# Side-chain replacements in a nanobody directed at a bacterial nucleotidyltransferase domain

A tryptophan projects from a helix of the target, a bacterial nucleotidyltransferase domain-containing protein. The site continues along that helix to a strand bearing a phenylalanine and an aspartate, and on to an acidic loop. The binder is a nanobody. All structures and binding effects described here are computed, not measured.

Target sequence: MIPATGKTQVERVVRAFAEELVKRLGGQIYEVIWYGSTARGDAEEESDIDVAVICQSDDAKAEDFIWTIASEFGLEHDTFLDVRVISGERFYGEWGQLSYLAEDIQKEGIPIWKRSERATATN

Starting nanobody: EVQLQASGGGFVQPGGSLRLSCAASGYTSSLHIIGWFRQAPGKEREFVSAILISSSGKTYYADSVKGRFTISRDNSKNTVYLQMNSLRAEDTATYYCAPIDGRRSLRQLLQYPYWGQGTQVTVSS

Modelled complex:
């Protein structure tokens, strides 16, 4: 089990997760952001690794698919991921300006992977 | 909704074997991963094994049971099995099967208080 206090090792795990997501979902993945206590460096050994996945859709079907990938990844890599699925429309729009969760992700989060900005700017 | 029922526990001597069953009923088309978990009195619940039932069939094991336990599914029945060999006193616990659906991390799932009935495995000389 990768300990939540090993920040360099946790970053490698989150980057590998982002690569797996992009491999399976391609352009539907807009951004992957590592946040929370592990990203801040104040995690306890038993802490989950908090990851935000910003993507095309956050309906129940999209959430189920991404959560299934996260569960498979966690089993394969012996790690505990706590994944939030947030649509780009919501994250970059008004919800992202007003939500305490979005504020935590944007202010404290470490960007791990981001889709081309030109594609994002065309909304 | 899907319902999973664990069964097949019992008393066994150290070194012995048991086979647990996890029978699925209800709406199974959303069931992707089934896991086995166990909890001894006064101890935290722990992960034992999992199988990807809707895809590759790949299997996973906690280090404490690798080489001794085998998770499988029966193609002629909608049942997942846990074959437990070379049992030790430390394997004594109530065993549960549950879906791993990703709404919670595995750690959060382990801490979830509302588990159904499990099946008791007691390893004693």
């Amino acid at each position: 089990m990768i300990p939540a206090t090993g920040k360099t090792q946790v970053e490698r795990v989150v980057r590998a997760f982002a690569e797996e997501l992009v491999k399976r979902l391609g352009g539907q993945i807009y951004e992957v952001i590592w946040y929370g206590s592990t990203a801040r460096g104040d995690a306890e050994e038993e802490s989950d690794i908090d990851v935000a996945v910003i993507c095309q859709s956050d309906d129940a079907k999209a959430e189920d698919f991404i959560w299934t990938i996260a569960s498979e990844f966690g089993l394969e890599h012996d790690t505990f991921l706590d994944v939030r699925v947030i649509s780009g429309e919501r994250f970059y729009g008004e919800w992202g300006q007003l939500s305490y969760l979005a504020e935590d992700i944007q202010k404290e989060g470490i960007p791990i992977w981001k889709r081309s900005e030109r594609a994002t700017a065309t909304n | 909704e899907v319902q999973l029922q664990a069964s097949g526990g019992g008393f066994v001597q150290p070194g012995g074997s048991l086979r647990l069953s996890c029978a699925a009923s209800g709406y199974t088309s959303s069931l992707h991963i089934i896991g086995w978990f166990r909890q001894a009195p006064g101890k935290e619940r722990e992960f034992v094994s999992a199988i990807l039932i809707s895809s590759s069939g790949k299997t996973y094991y906690a280090d404490s049971v690798k080489g001794r336990f085998t998770i499988s599914r029966d193609n002629s029945k909608n049942t997942v099995y846990l074959q437990m060999n070379s049992l030790r006193a430390e394997d004594t616990a109530t065993y549960y099967c549950a879906p791993i659906d990703g709404r919670r991390s595995l750690r959060q799932l382990l801490q979830y208080p509302y588990w159904g009935q499990g099946t008791q495995v007691t390893v004693s000389s």

Numbering is sequential along each chain, with no antibody scheme. Residues are the nanobody's unless assigned to the target. Each design is made from, and compared with, the best so far, called the working design.

## Design 1: H to N at position 32, G to W at position 102, R to Y at position 107

H32 in CDR1 rests on target T68. In CDR3, the G102 backbone hydrogen-bonds to target S71, while R107 contacts target E46 and F80 and forms a salt bridge with target D48. Relative to the starting nanobody, these replacements are predicted to make the interaction much weaker. No reliable pose emerges. Tryptophan may crowd the glycine's site, but its effect is not isolated.

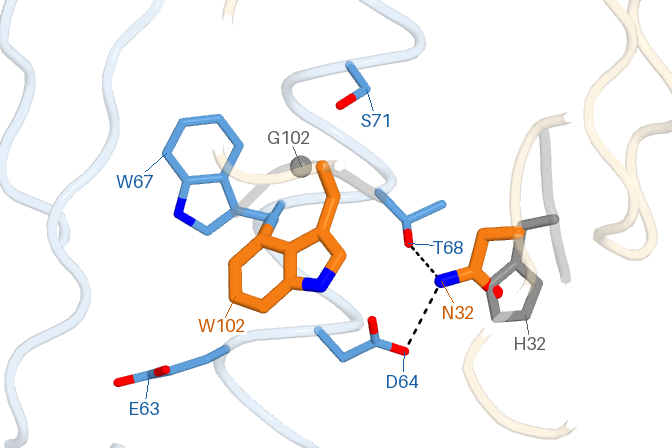
G to W at position 102 and H to N at position 32 near target D64, W67, T68 and S71, with old side chains gray, new ones orange and target residues blue. These views use one predicted model apiece and draw its polar contacts as dashes; some don't hold up in repeat predictions, and the text doesn't count them.

## Design 2: Q to K at position 108

Q108 in CDR3 hydrogen-bonds to target D48 and D82. The lysine variant is predicted to enhance affinity and becomes the working design. K108 forms salt bridges with the same aspartates, so a positive charge probably suits this acidic patch better than a neutral amide.

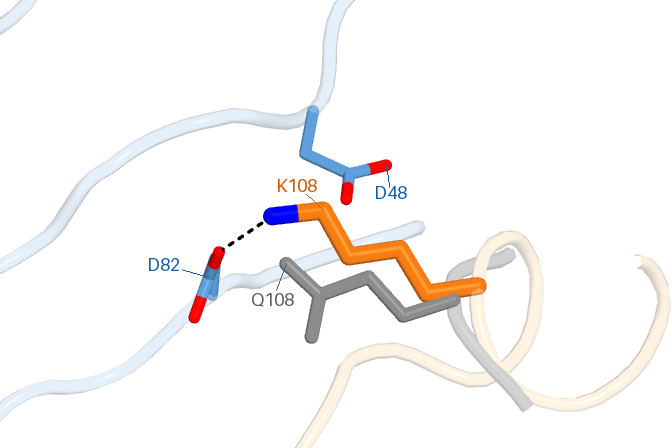
Q to K at position 108, with target D48 and D82.

## Design 3: K to E at position 58

K58 in CDR2 forms a salt bridge with target E76. With glutamate, predicted affinity is lower than the working design's, and lysine stays. E58 puts negative charge beside target E76, which likely repels it, and framework Y60 loses a hydrogen bond to that residue.

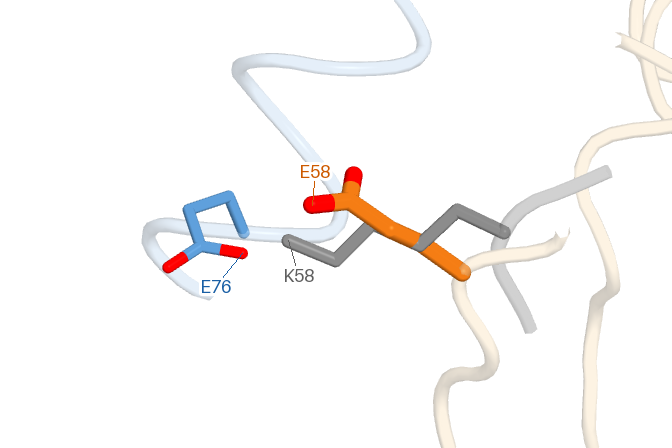
K to E at position 58, with target E76.

## Design 4: K to G at position 108

K108 pairs with target D48 and D82. The computed effect of glycine on binding is unfavorable, so lysine is retained. G108 makes no lasting contact, presumably because it has no side chain to reach the aspartates.

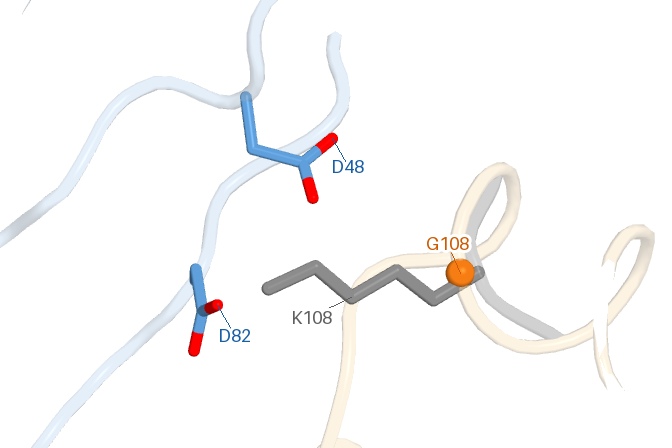
K to G at position 108, with target D48 and D82.

## Design 5: D to F at position 101, R to L at position 103, S to R at position 105, L to D at position 106

Within CDR3, D101 grazes target W67 and S71, and R103 lies against target W67. S105 hydrogen-bonds to target D48 and, like L106, touches target F80. These replacements are predicted to weaken the interaction greatly and are discarded. The complex has no dependable pose. Placing aspartate against an aromatic ring is one plausible cost among several.

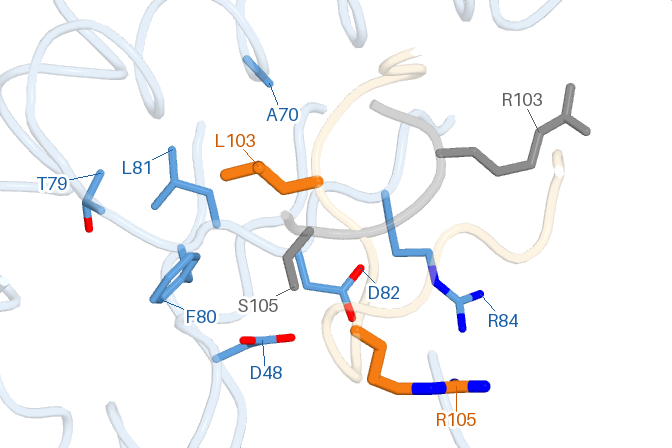
S to R at position 105 and R to L at position 103, laid onto the earlier design's pose, with target D48, F80 and D82.

## Design 6: S to R at position 30, R to L at position 107, Q to R at position 111

S30 in CDR1 brushes target D64, R107 engages target E46, D48 and F80, and Q111 in CDR3 has no regular partner. The variant is predicted to enhance affinity and becomes the working design.

R30 now rests on target D64, and L107 lies against target S47, D48 and F80. R111 forms a salt bridge with target E46 and hydrogen-bonds to its backbone. S105 shifts its packing from target F80 to D82, while framework E44 comes near the like-charged target E46. Leucine may supply nonpolar packing while R111 takes over charge pairing with the loop, though their contributions cannot be separated.

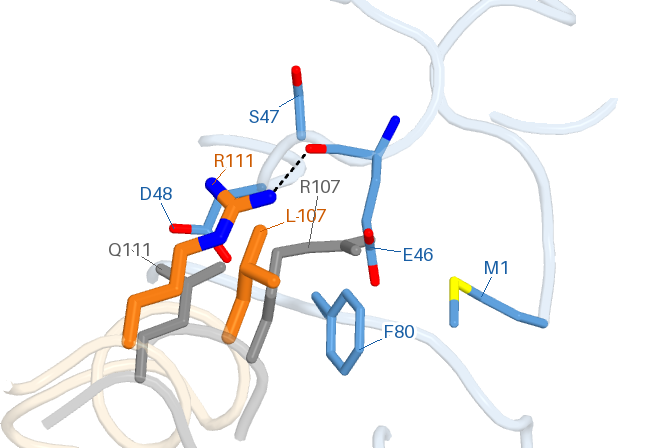
R to L at position 107 and Q to R at position 111, with target E46, S47, D48 and F80.

## Design 7: L to T at position 52, I to L at position 53

In CDR2, L52 sits against target E72, and I53 has no persistent contact. Predicted affinity is higher than the working design's, and both replacements are carried forward. T52 still meets target E72, L53 remains uninvolved, and both the K58 salt bridge and the Y60 hydrogen bond to target E76 disappear. These contacts do not explain the gain.

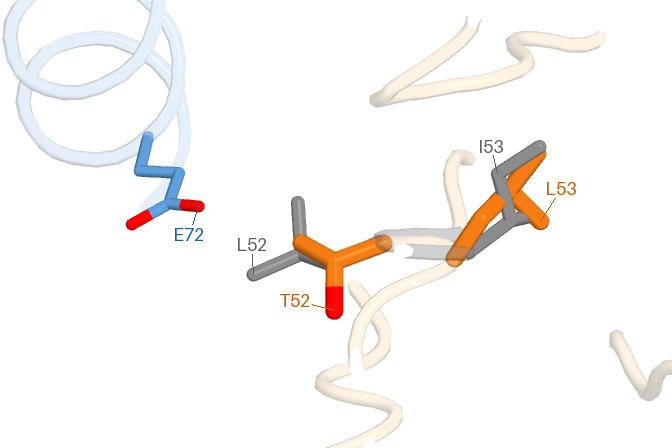
L to T at position 52 and I to L at position 53, with target E72.

## Design 8: G to S at position 102, S to N at position 105, L to I at position 110, R to K at position 111

G102 hydrogen-bonds to target S71, and S105 to target D48. L110, also in CDR3, leans on target F80, and R111 pairs with target E46. The computed effect on binding is strongly unfavorable, and the working design stands.

S102 and N105 keep their hydrogen bonds, adding contact with target V83 and F80 respectively, and K58 regains its salt bridge. However, I110 and K111 disengage, L107 leaves target S47 and D48, and H32 loses a hydrogen bond to target D64. Chemically conservative replacements appear, together, to loosen the hold on the acidic loop.

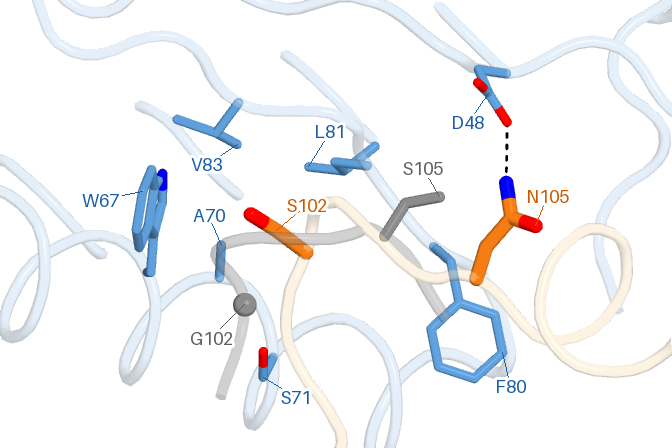
G to S at position 102 and S to N at position 105, with target D48, S71, F80 and V83.

## Design 9: D to T at position 101

D101 only skims target W67 and S71. Relative to the working design, threonine is predicted to make the interaction weaker, and it is not adopted here. T101 skims the same residues and target T68, a difference too small to account for the loss.

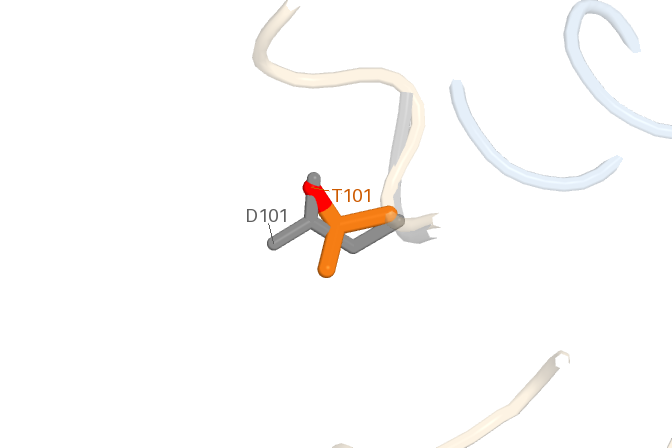
D to T at position 101, with no target residue close enough to be drawn.

## Design 10: G to N at position 102, K to T at position 108

G102 bonds through its backbone to target S71, and K108 pairs with target D48 and D82. The variant is predicted to reduce affinity sharply and is set aside. No credible pose is found. Losing the lysine's charge probably contributes, and asparagine may fit poorly against the helix.

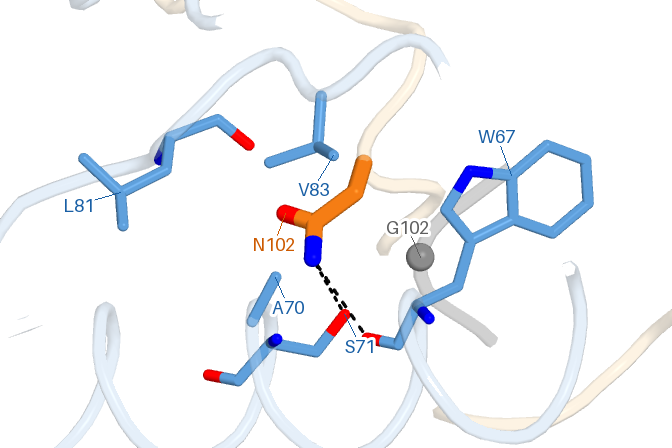
G to N at position 102, with target W67, A70, S71, L81 and V83.

## Design 11: S to E at position 29, D to T at position 101, R to Q at position 104, Y to S at position 112

D101 lightly touches target W67 and S71, whereas S29 in CDR1 and R104 and Y112 in CDR3 have no stable contacts. Predicted affinity is higher, and this variant becomes the working design. T101 again grazes the helix, and the other new residues stay out of contact, leaving the gain unexplained. Since T101 alone fares worse, the benefit presumably comes from the other replacements or from the combination.

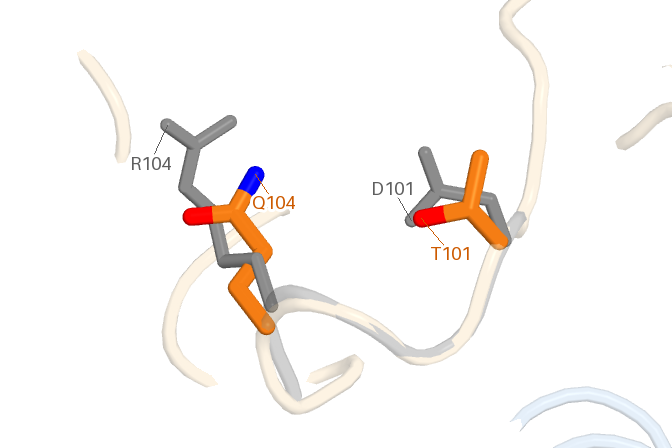
D to T at position 101 and R to Q at position 104, with no target residue near enough to be drawn.

## Design 12: S to N at position 105, R to K at position 111

S105 hydrogen-bonds to target D48 and touches target D82, while R111 pairs with target E46. The computed effect on binding is strongly unfavorable, and neither replacement is kept.

N105 loses the hydrogen bond and rests on target F80 and L81. K111 scarcely reaches target E46, and L107 slips off target E46 and S47 toward M1. As in design 8, lysine preserves the charge but not the salt bridge, perhaps because it lacks arginine's reach and broad guanidinium group. Either replacement could drive the loss.

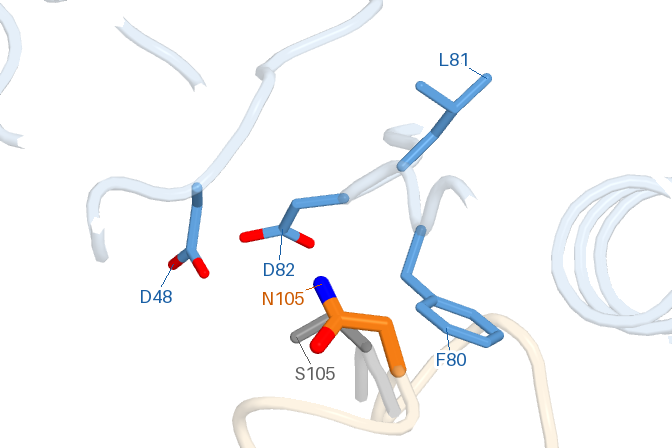
S to N at position 105, with target D48, F80, L81 and D82.

## Design 13: R to L at position 30, I to K at position 100, R to Y at position 103, R to I at position 111

R30 brushes target A60 and D64, and I100 in CDR3 brushes target S71 and L75. R103 lies on target W67, and R111 pairs with target E46. These replacements are predicted to make the interaction far weaker and are dropped. No trustworthy pose results. Stripping arginines from a largely acidic interface may contribute, as may putting lysine near target L75.

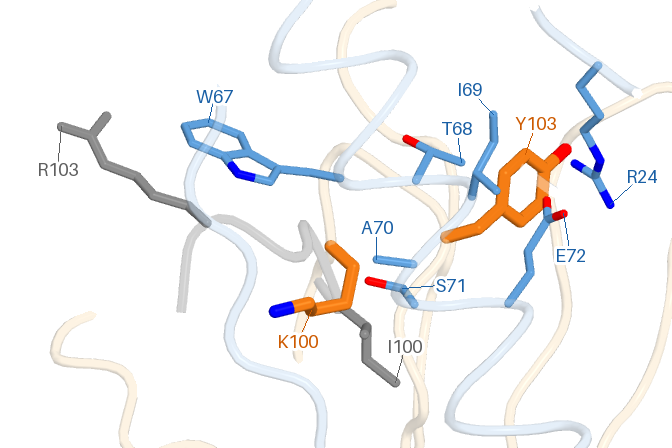
R to Y at position 103 and I to K at position 100, laid onto the earlier design's pose, with target W67, T68, S71 and E72.

## Design 14: R to F at position 103

R103 rests against target W67. The phenylalanine variant is predicted to reduce affinity greatly, so arginine stays. F103 makes only glancing contact with the tryptophan, and L107 loses touch with target S47. Arginine's flexible chain and cationic head probably lie along the indole ring in a way that a rigid phenyl group cannot, which would also fit designs 5 and 13.

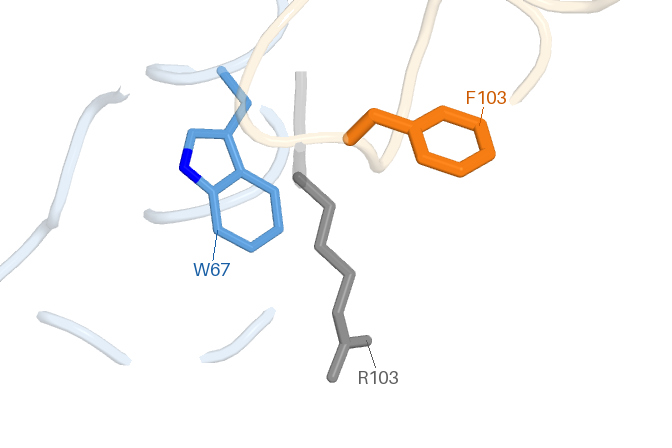
R to F at position 103, with target W67.

## Design 15: H to R at position 32, G to T at position 102

H32 hydrogen-bonds to target D64 and rests on target T68, beside the backbone bond from G102 to target S71. Predicted affinity is far lower than the working design's, which is retained. No pose can be assigned with confidence. Every design that gives position 102 a side chain fares much worse, suggesting a need for glycine's small size or flexibility, although none changes that position alone.

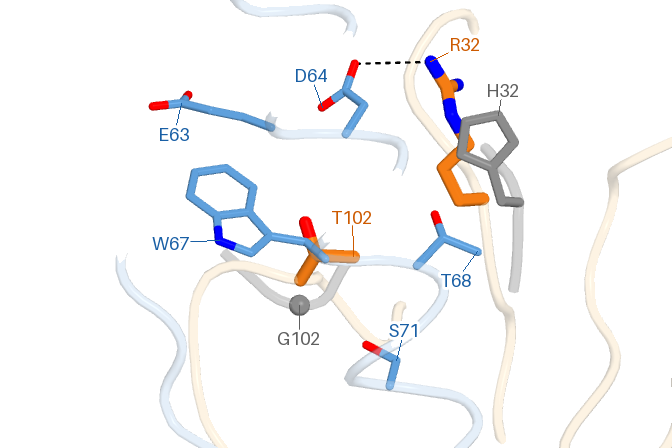
G to T at position 102 and H to R at position 32, with target D64, W67, T68 and S71.

## Design 16: L to R at position 107, K to Q at position 108

L107 lies against target E46, S47, D48 and F80, and K108 pairs with target D48 and D82. The computed effect of restoring both starting residues is unfavorable, and the working design stands. R107 recovers its salt bridge to target D48, but Q108 offers only hydrogen bonds, and L110 leaves target F80. The result agrees with design 2 without isolating the value of leucine.

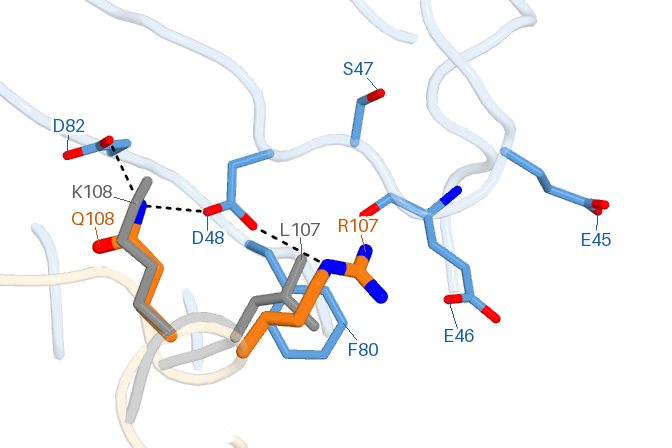
L to R at position 107 and K to Q at position 108, with target E46, S47, D48, F80 and D82.

## The final design and what the target asks of a binder

Design 11 is the best overall. It accumulates the replacements of designs 2, 6, 7 and 11 and is predicted to bind far better than the starting nanobody, with a confidently modelled interface.

Final nanobody: EVQLQASGGGFVQPGGSLRLSCAASGYTERLHIIGWFRQAPGKEREFVSAITLSSSGKTYYADSVKGRFTISRDNSKNTVYLQMNSLRAEDTATYYCAPITGRQSLLKLLRSPYWGQGTQVTVSS

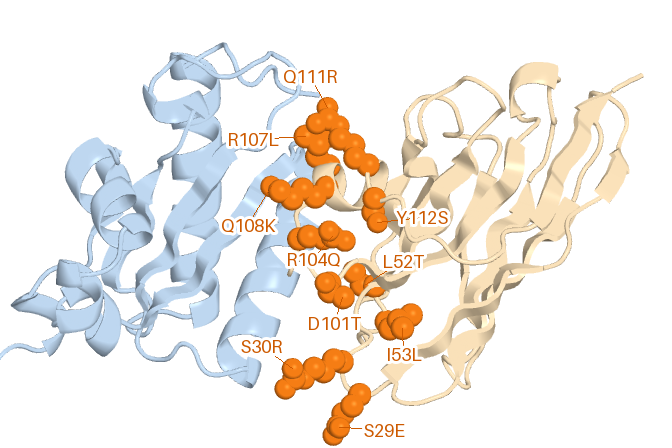
The final complex, with the target pale blue, the nanobody pale orange and side chains that differ from the start as orange spheres.

The predictions favor an interface carried mainly by CDR3. Single replacements give the firmest support, pointing to arginine at position 103 against target W67 and lysine at 108 between target D48 and D82. Combined replacements suggest glycine at 102 beside target S71, a small hydroxyl-bearing side chain at 105 for target D48, and arginine at 111 for target E46. In the modelled complex, leucines at 106, 107 and 110 cover target F80. H32 meets target D64 and T68, while F47, A50 and Y60 pack around target L75.

The predictions disfavor phenylalanine at 103, loss of the positive charge at 108, added bulk at 102, and asparagine at 105 combined with lysine at 111. They also disfavor glutamate at 58 when it faces target E76, although the salt bridge there appears dispensable, since K58 ends up near the like-charged target R24.